# Side-chain changes in a minibinder against a Bro-N domain-containing protein

The target is a Bro-N domain-containing protein.

Target sequence: MNELKLFENRQIRSTWDDEKEEWFFSIVDIVGALTESSNPRRYWSDLKRKITDEESGIELYEKIVQLKMQSSNGKFYSTDAADMAGIFRIIQSIPSPKAEPFKLWL

Starting binder: DETIIVEIPSDNAEDIARFFLYPSEQAEERLEERLEEAEEEGDPEEARRIREKLRKNDRMERLFEEFLRRMEERERQ

Predicted structure:
Amino acid sequence: MNELKLFENRQIRSTWDDEKEEWFFSIVDIVGALTESSNPRRYWSDLKRKITDEESGIELYEKIVQLKMQSSNGKFYSTDAADMAGIFRIIQSIPSPKAEPFKLWL
Amino acid sequence: DETIIVEIPSDNAEDIARFFLYPSEQAEERLEERLEEAEEEGDPEEARRIREKLRKNDRMERLFEEFLRRMEERERQ
Repeated sequence: MNELKLFENRQIRSTWDDEKEEWFFSIVDIVGALTESSNPRRYWSDLKRKITDEESGIELYEKIVQLKMQSSNGKFYSTDAADMAGIFRIIQSIPSPKAEPFKLWL
Repeated sequence: DETIIVEIPSDNAEDIARFFLYPSEQAEERLEERLEEAEEEGDPEEARRIREKLRKNDRMERLFEEFLRRMEERERQ
């Protein structure tokens, strides 16, 4: 069952995967919340490329899955998602001032 | 249709941490049910796998709770 969460007028799409027994979260939505980018999809695409170009990023890349999630127009599109641990590893790769306080607590 | 940039206050990390607490609690409930099933079926390898997931989930939940508690204390000052 897919659950959409609203948090201060920002939607971070999430869903429980019964087979994997984990919550998965839209990475683009997380990036949008933690950066000032006007184009979170492009930001994530660039960051994803950097992660996959690094040898240490192979494990993280393998944790990224494609899930059909509902967009603002009501249609479902394949989007990159990761479980909570994967999200935190991605956050550590974000060079945004908004993400720094979160990194310091992890 | 214009792209609306939603600026979250200087506590974006706090909003993200608060967001994860609910899924962490839901994951715990679902995983505990799965653990009971694995124990009833006599599947110790599956039970061990689920216990590891529960331990990781609990660590993350406690981290989020502590982060939010400290952010709330700063707001009161």

All structures and binding effects described here come from computation, not from measurement.

## Step 1. E14V/F19Y/R34K

E14V/F19Y/R34K in the binder leaves predicted binding about level with the starting design. On the first helix, F19 rests against target I12 and F25, whereas the more polar tyrosine lies against target K5 and F7. K34 preserves the arginine's salt bridge to target E21 and also reaches target D18. Position 14 makes no lasting contact in either form. The rearrangement brings no net benefit, and the starting design remains the current lead.

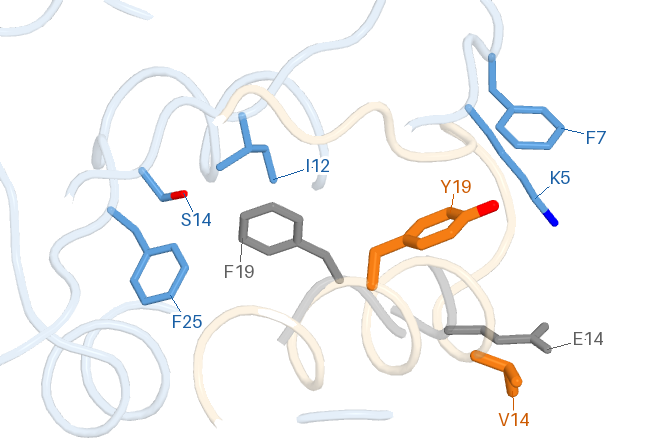
F19Y and E14V near target K5, F7, I12 and F25, with old side chains in gray, new ones in orange and target residues in blue. The close-ups each come from a single predicted structure, whose polar contacts are dashed; the text goes by what most predictions agree on, which may be fewer bonds.

## Step 2. S10K

Against the current lead, S10K likely ties on predicted binding. The serine has no stable partner, while the lysine lies against target E8. Their charges are complementary, but no salt bridge appears, and the change is not kept.

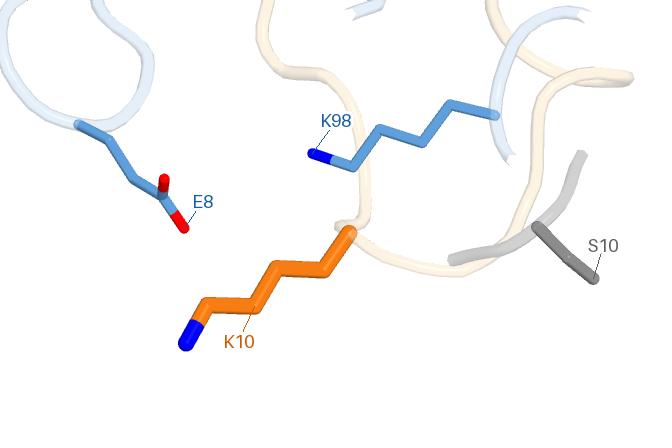
S10K near target E8 and K98, with the old binder superposed on the new pose.

## Step 3. I16F/Q26M/R30E

With I16F/Q26M/R30E, the modelled binder holds the target about as tightly as before. Binder I16 touches target L34, and the larger phenylalanine extends to target I12, I30, I91 and F102 as well. M26 and E30 stay against target W23 and W16, respectively. Either the added packing is worth little or the accompanying changes offset it. The lead is unchanged.

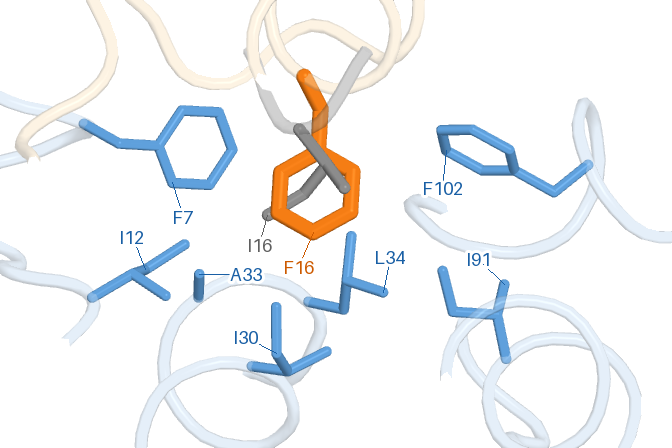
I16F among target I12, I30, L34, I91 and F102.

## Step 4. I16L

Placed in the current lead, I16L seems favorable to predicted binding. Leucine keeps the contact with target L34 and adds target F102, although binder F20 loses target I87. Leucine and isoleucine are equal in size, so the benefit probably comes from shape: branching farther from the backbone may fit this hydrophobic patch better, and it also suits a helix. L16 is carried forward.

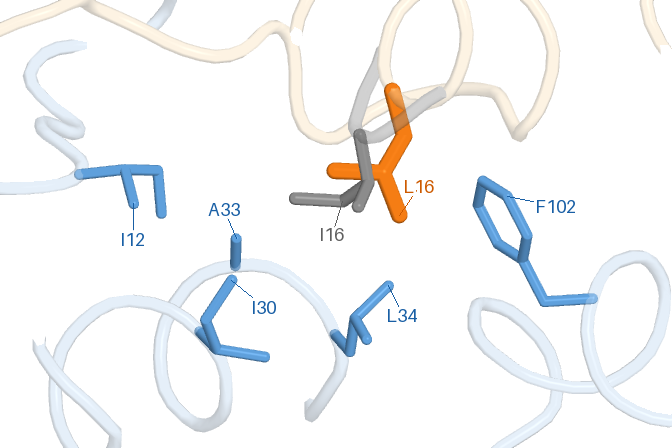
I16L beside target L34 and F102.

## Step 5. I4V/F67I

I4V/F67I is a predicted gain for binding. In the binder's N-terminal loop, I4 touches target N2, S14 and W23 and shares a backbone hydrogen bond with S14, none of which valine maintains. On the second helix, I67 retains target F102 and W105 but gives up P101. Elsewhere, binder F20 regains target I87, and binder K56 forms salt bridges with target E22 and D83. The local losses do not explain the gain, which may reflect a resettling of the helices. Both changes enter the lead.

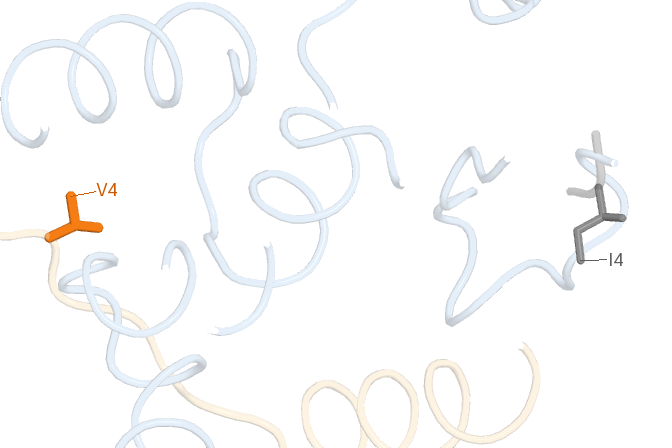
I4V with the old binder superposed on the new pose and no target residue close enough to draw.

## Step 6. V6K/F19M/A27W

Swapping in V6K/F19M/A27W is expected to leave a far weaker binder. In the lead, F19 covers target I12 and F25, A27 sits against target W16, and V6 has no regular partner. The variant cannot be placed reliably on the target, so its contacts are unknown. Tryptophan may be too bulky for the alanine's space, and methionine may replace an aromatic ring poorly, but neither effect is isolated. The variant is discarded.

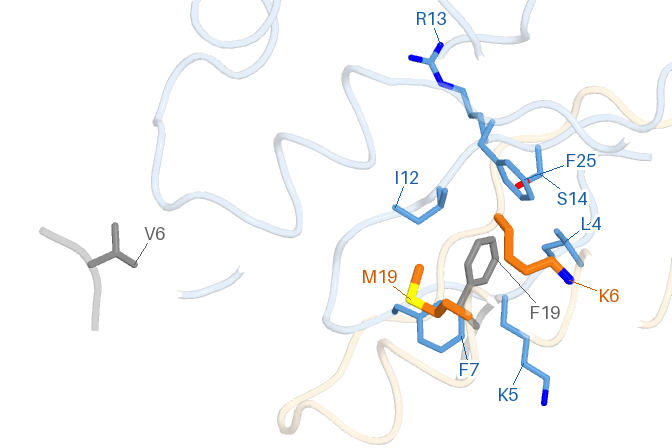
F19M and V6K near target F7, I12 and F25, with the variant superposed on the earlier pose.

## Step 7. F19D/F20E

Under F19D/F20E, predicted binding deteriorates sharply. The binder's phenylalanines together cover target I12, F25, I30, M84 and I87, and the acidic variant has no dependable bound arrangement. A likely reason is that short carboxylates supply little packing and are costly to strip of water against a nonpolar surface. The lead keeps both rings.

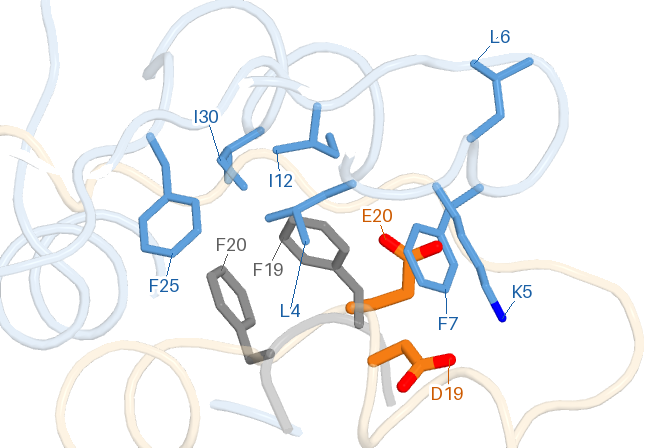
F19D and F20E near target I12, F25 and I30, with the variant superposed on the earlier pose.

## Step 8. Q26T/R49G

Compared with the current lead, Q26T/R49G is a predicted tie. T26 exchanges the glutamine's packing against target W23 for a hydrogen bond. G49 loses the arginine's salt bridge to target E21, but binder K53 switches its own bridge from target E22 to E21, which may compensate. Neither change is retained.

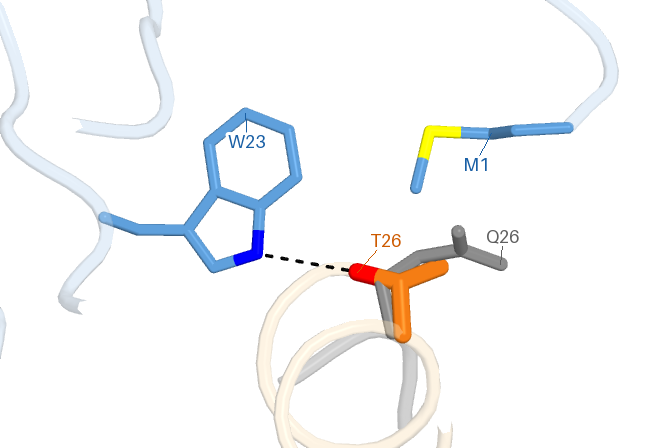
Q26T beside target M1 and W23.

## Step 9. A17W/Y22M/I67F

With A17W/Y22M/I67F, the binder is predicted to bind less tightly. W17 adds target F88 to the alanine's contact with F102, F67 recovers target P101, and position 22 stays unengaged. However, binder L63 and F64 lose target F88 and F102, respectively, and binder K56 loses its bridge to target D83. The larger rings may displace neighbors that already fit well. The lead stands.

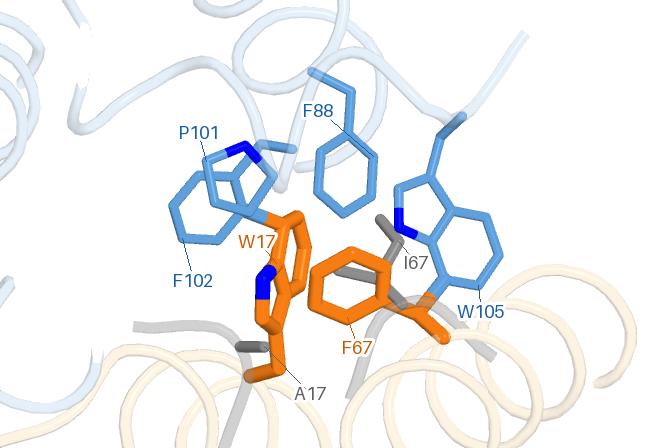
I67F and A17W among target F88, P101, F102 and W105.

## Step 10. T3Q

T3Q seems inconsequential for computed binding. Where the threonine has no persistent contact, the longer glutamine reaches target R13 and Q70 and hydrogen-bonds to the Q70 backbone. Such polar contacts may do little more than replace interactions with water. The lead keeps T3.

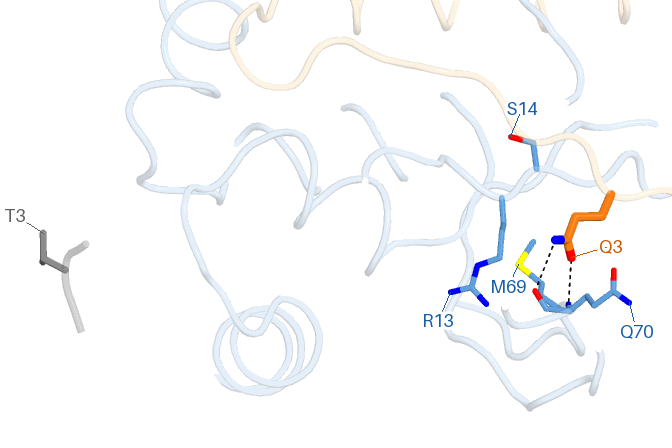
T3Q near target R13 and Q70, with the old binder superposed on the new pose.

## Step 11. R49E/M60L/M71F

R49E/M60L/M71F amounts to a loss for predicted binding. E49 gives up the salt bridge to target E21, and binder K53 again shifts there from target E22. L60 keeps target M84 but loses A85 and F88, while F71 keeps target P101 but loses F102. Thinner hydrophobic packing along the second helix is a plausible cause, although the charge reversal may also contribute. The changes are dropped.

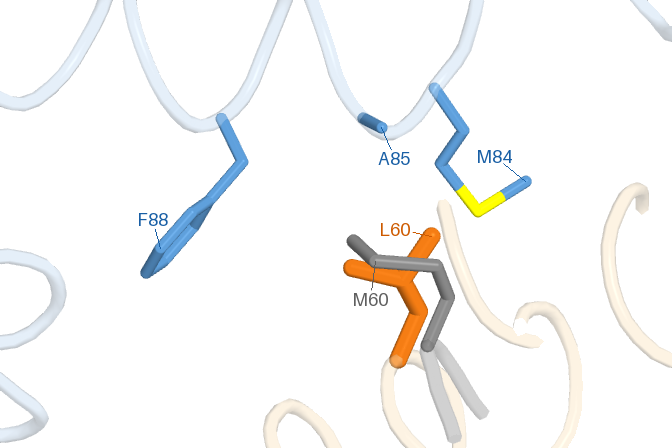
M60L beside target M84, A85 and F88.

## Step 12. Q26D

Introducing Q26D is expected to make a stronger binder. Aspartate preserves the glutamine's packing against target W23 and adds a hydrogen bond to it, while binder L63 and E66 lose target W105. In the earlier combinations, methionine offers only the packing and threonine only the hydrogen bond, so having both may be what helps. D26 joins the lead.

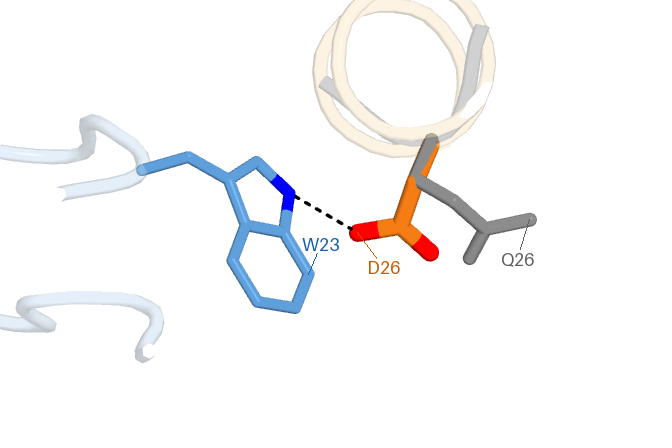
Q26D beside target W23.

## Step 13. R49Y

After R49Y, predicted binding holds steady. The salt bridge to target E21 disappears, and the tyrosine merely grazes target K20 and E21. Together with the glycine in step 8, this suggests that the bridge is dispensable, perhaps because other basic binder residues lie nearby. The lead retains R49.

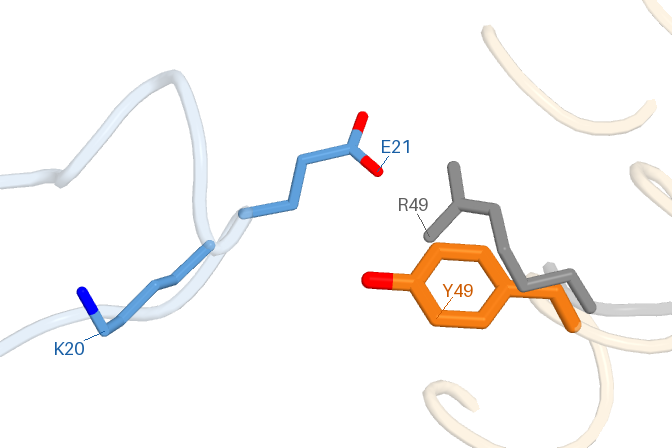
R49Y near target K20 and E21.

## Step 14. V6I/I8T/M60L

Against the current lead, V6I/I8T/M60L likely loses on modelled binding. In this lead, V6 and I8 form backbone hydrogen bonds with target I12 and R10, respectively, and I8 also leans on I12. Their replacements only brush target L6, Q11 and N9. L60 keeps target A85 but loses M84. Both the loosened loop and the loss of methionine's flexible reach could matter, and the variant is set aside.

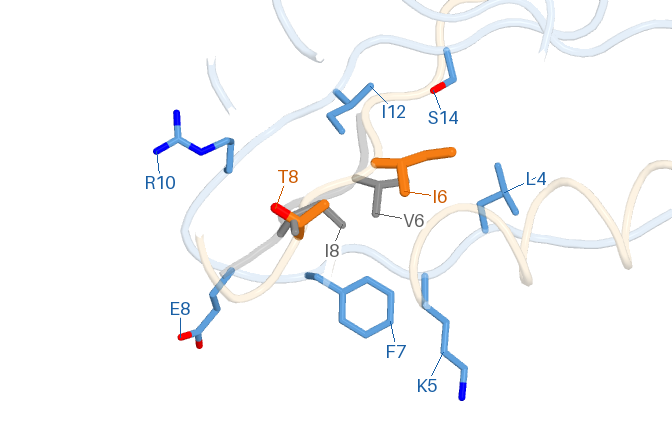
V6I and I8T near target F7, R10 and I12.

## Step 15. T3Q/P23A/M71L

With T3Q/P23A/M71L, the binder appears in the model to bind more tightly. P23 contacts target W23, F25 and M84; the alanine here keeps F25, while binder S24 takes up M84. Q3 trades the threonine's contacts with target R13 and Q70 for glancing ones, and L71 keeps target P101 without F102.

These sparser contacts do not account for the gain. Removing a proline from within the first helix may help, since alanine restores a backbone hydrogen-bond donor, but that change is not tested alone. All three are carried forward.

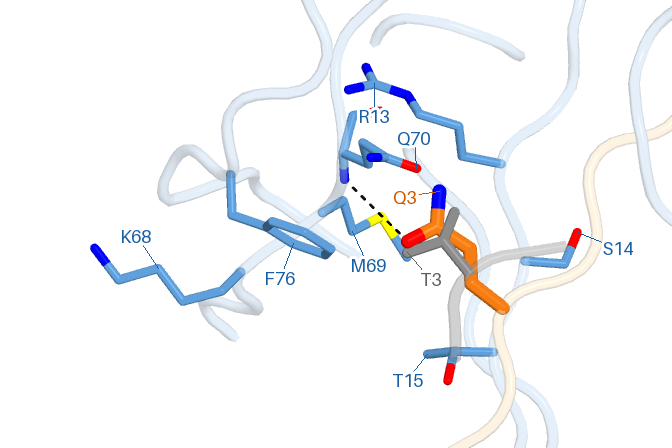
T3Q near target R13, T15, M69, Q70 and F76.

## Step 16. S10K

In the updated lead, S10K seems to make no difference to predicted binding. The serine only skims target R10 and A33. K10 forms a backbone hydrogen bond with target E8 but lies against the similarly charged target R10. Binder D11 likewise gains a salt bridge to target K98 while approaching the acidic target E36. Attraction and repulsion may cancel, and S10 stays.

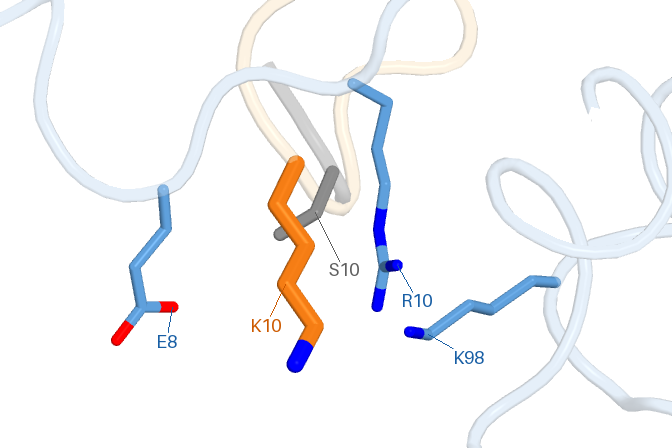
S10K near target E8, R10 and K98.

## Step 17. D1N/A17T/E61H

D1N/A17T/E61H registers as a computed gain for binding. N1 removes a negative charge that sits near target D18. T17, like the alanine, only just reaches target F102, and position 61 has no lasting contact before or after. Relief of repulsion is a reasonable inference, especially as E61H also removes an acid, but no single change can be credited. The variant becomes the lead.

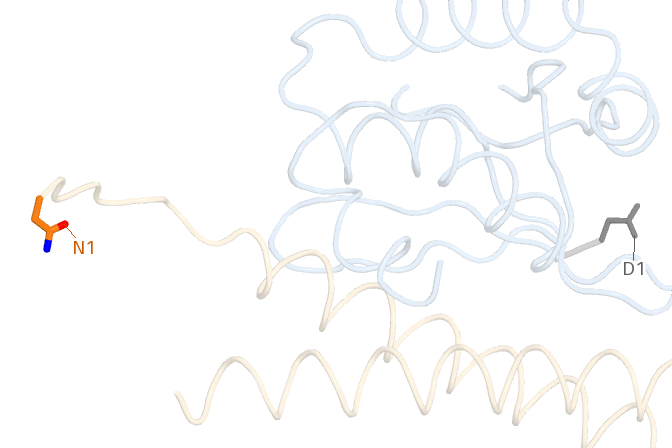
D1N with the old binder superposed on the new pose and no target residue near enough to show.

## Step 18. K53L

Substituting K53L is predicted to leave an equally good binder. The lysine hydrogen-bonds to the backbone of target K20, rests on E21 and forms a salt bridge with E22, whereas leucine makes only faint contact with them. New backbone hydrogen bonds from the binder's N-terminus to target D18 and W16 may make up the difference. The change is not adopted.

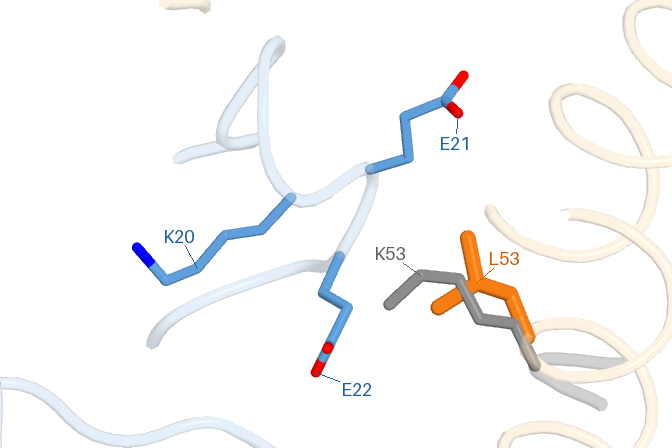
K53L beside target K20, E21 and E22.

## Step 19. S10K/F20L/R70Y

Under S10K/F20L/R70Y, predicted binding deteriorates. F20 sits among target F25, I30, M84 and I87, but leucine scarcely reaches F25 and M84. Binder L16 and F64 also lose target F102. Y70 exchanges a hydrogen bond to the backbone of target L104 for wider packing across P101, L104 and W105, and K10 grazes target R10. Since S10K is neutral alone in earlier leads, an underfilled site at position 20 is a plausible cause, though R70Y cannot be excluded. The lead is kept.

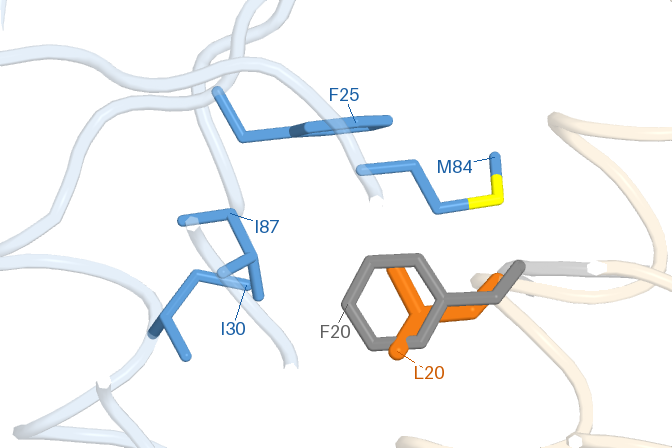
F20L among target F25, I30, M84 and I87.

## The final design and what the target favors

The best design is the lead from step 17. It carries D1N/T3Q/I4V/I16L/A17T/P23A/Q26D/E61H/F67I/M71L and is predicted to bind far better than the starting design.

Final binder: NEQVIVEIPSDNAEDLTRFFLYASEDAEERLEERLEEAEEEGDPEEARRIREKLRKNDRMHRLFEEILRRLEERERQ

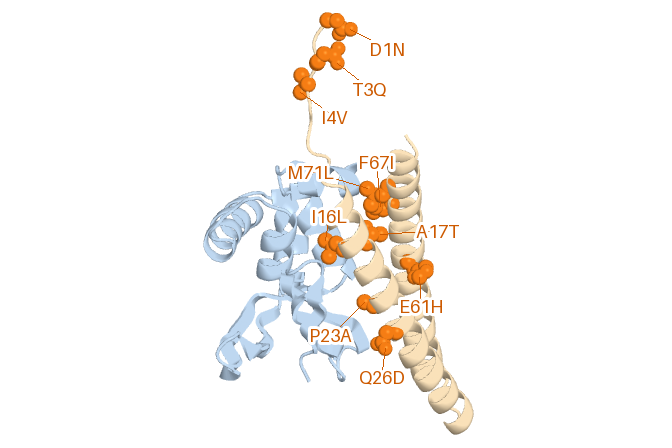
The final complex, with the target in pale blue, the binder in pale orange and side chains that differ from the start as orange spheres.

The predictions favor a closely fitted hydrophobic face spanning both helices. On the first, binder F19 and F20 cover the target surface formed by I12, F25, I30, M84 and I87, and aromatic rings appear to suit both positions. Leucine is preferred at binder position 16, between target L34 and F102. Small residues at 23 and 27 lie against target W23, F25 and W16, and aspartate at 26 both touches and hydrogen-bonds to target W23. Of the improvements, only I16L and Q26D are isolated as single changes.

On the second helix, binder M60, L63, F64, I67 and L71 spread nonpolar side chains across target M84, A85, F88, P101, F102 and W105. Methionine is the safer choice at 60, since both leucine variants fare worse, albeit alongside other changes. The salt bridges from binder positions 49 and 53 are individually replaceable, and extra contacts at 3 or 10 bring no predicted benefit by themselves.

The predictions argue strongly against placing acids at 19 and 20 together, and against the combination V6K/F19M/A27W. Because the evidence comes from grouped changes, they caution more tentatively against shrinking F20, putting tryptophan at 17 or 27, keeping proline at 23, disturbing the loop's backbone pairing at 6 and 8, or leaving an acid near target D18. Overall, the modelled interface appears to reward side chains that fit alongside their neighbors more than those that simply reach more of the target.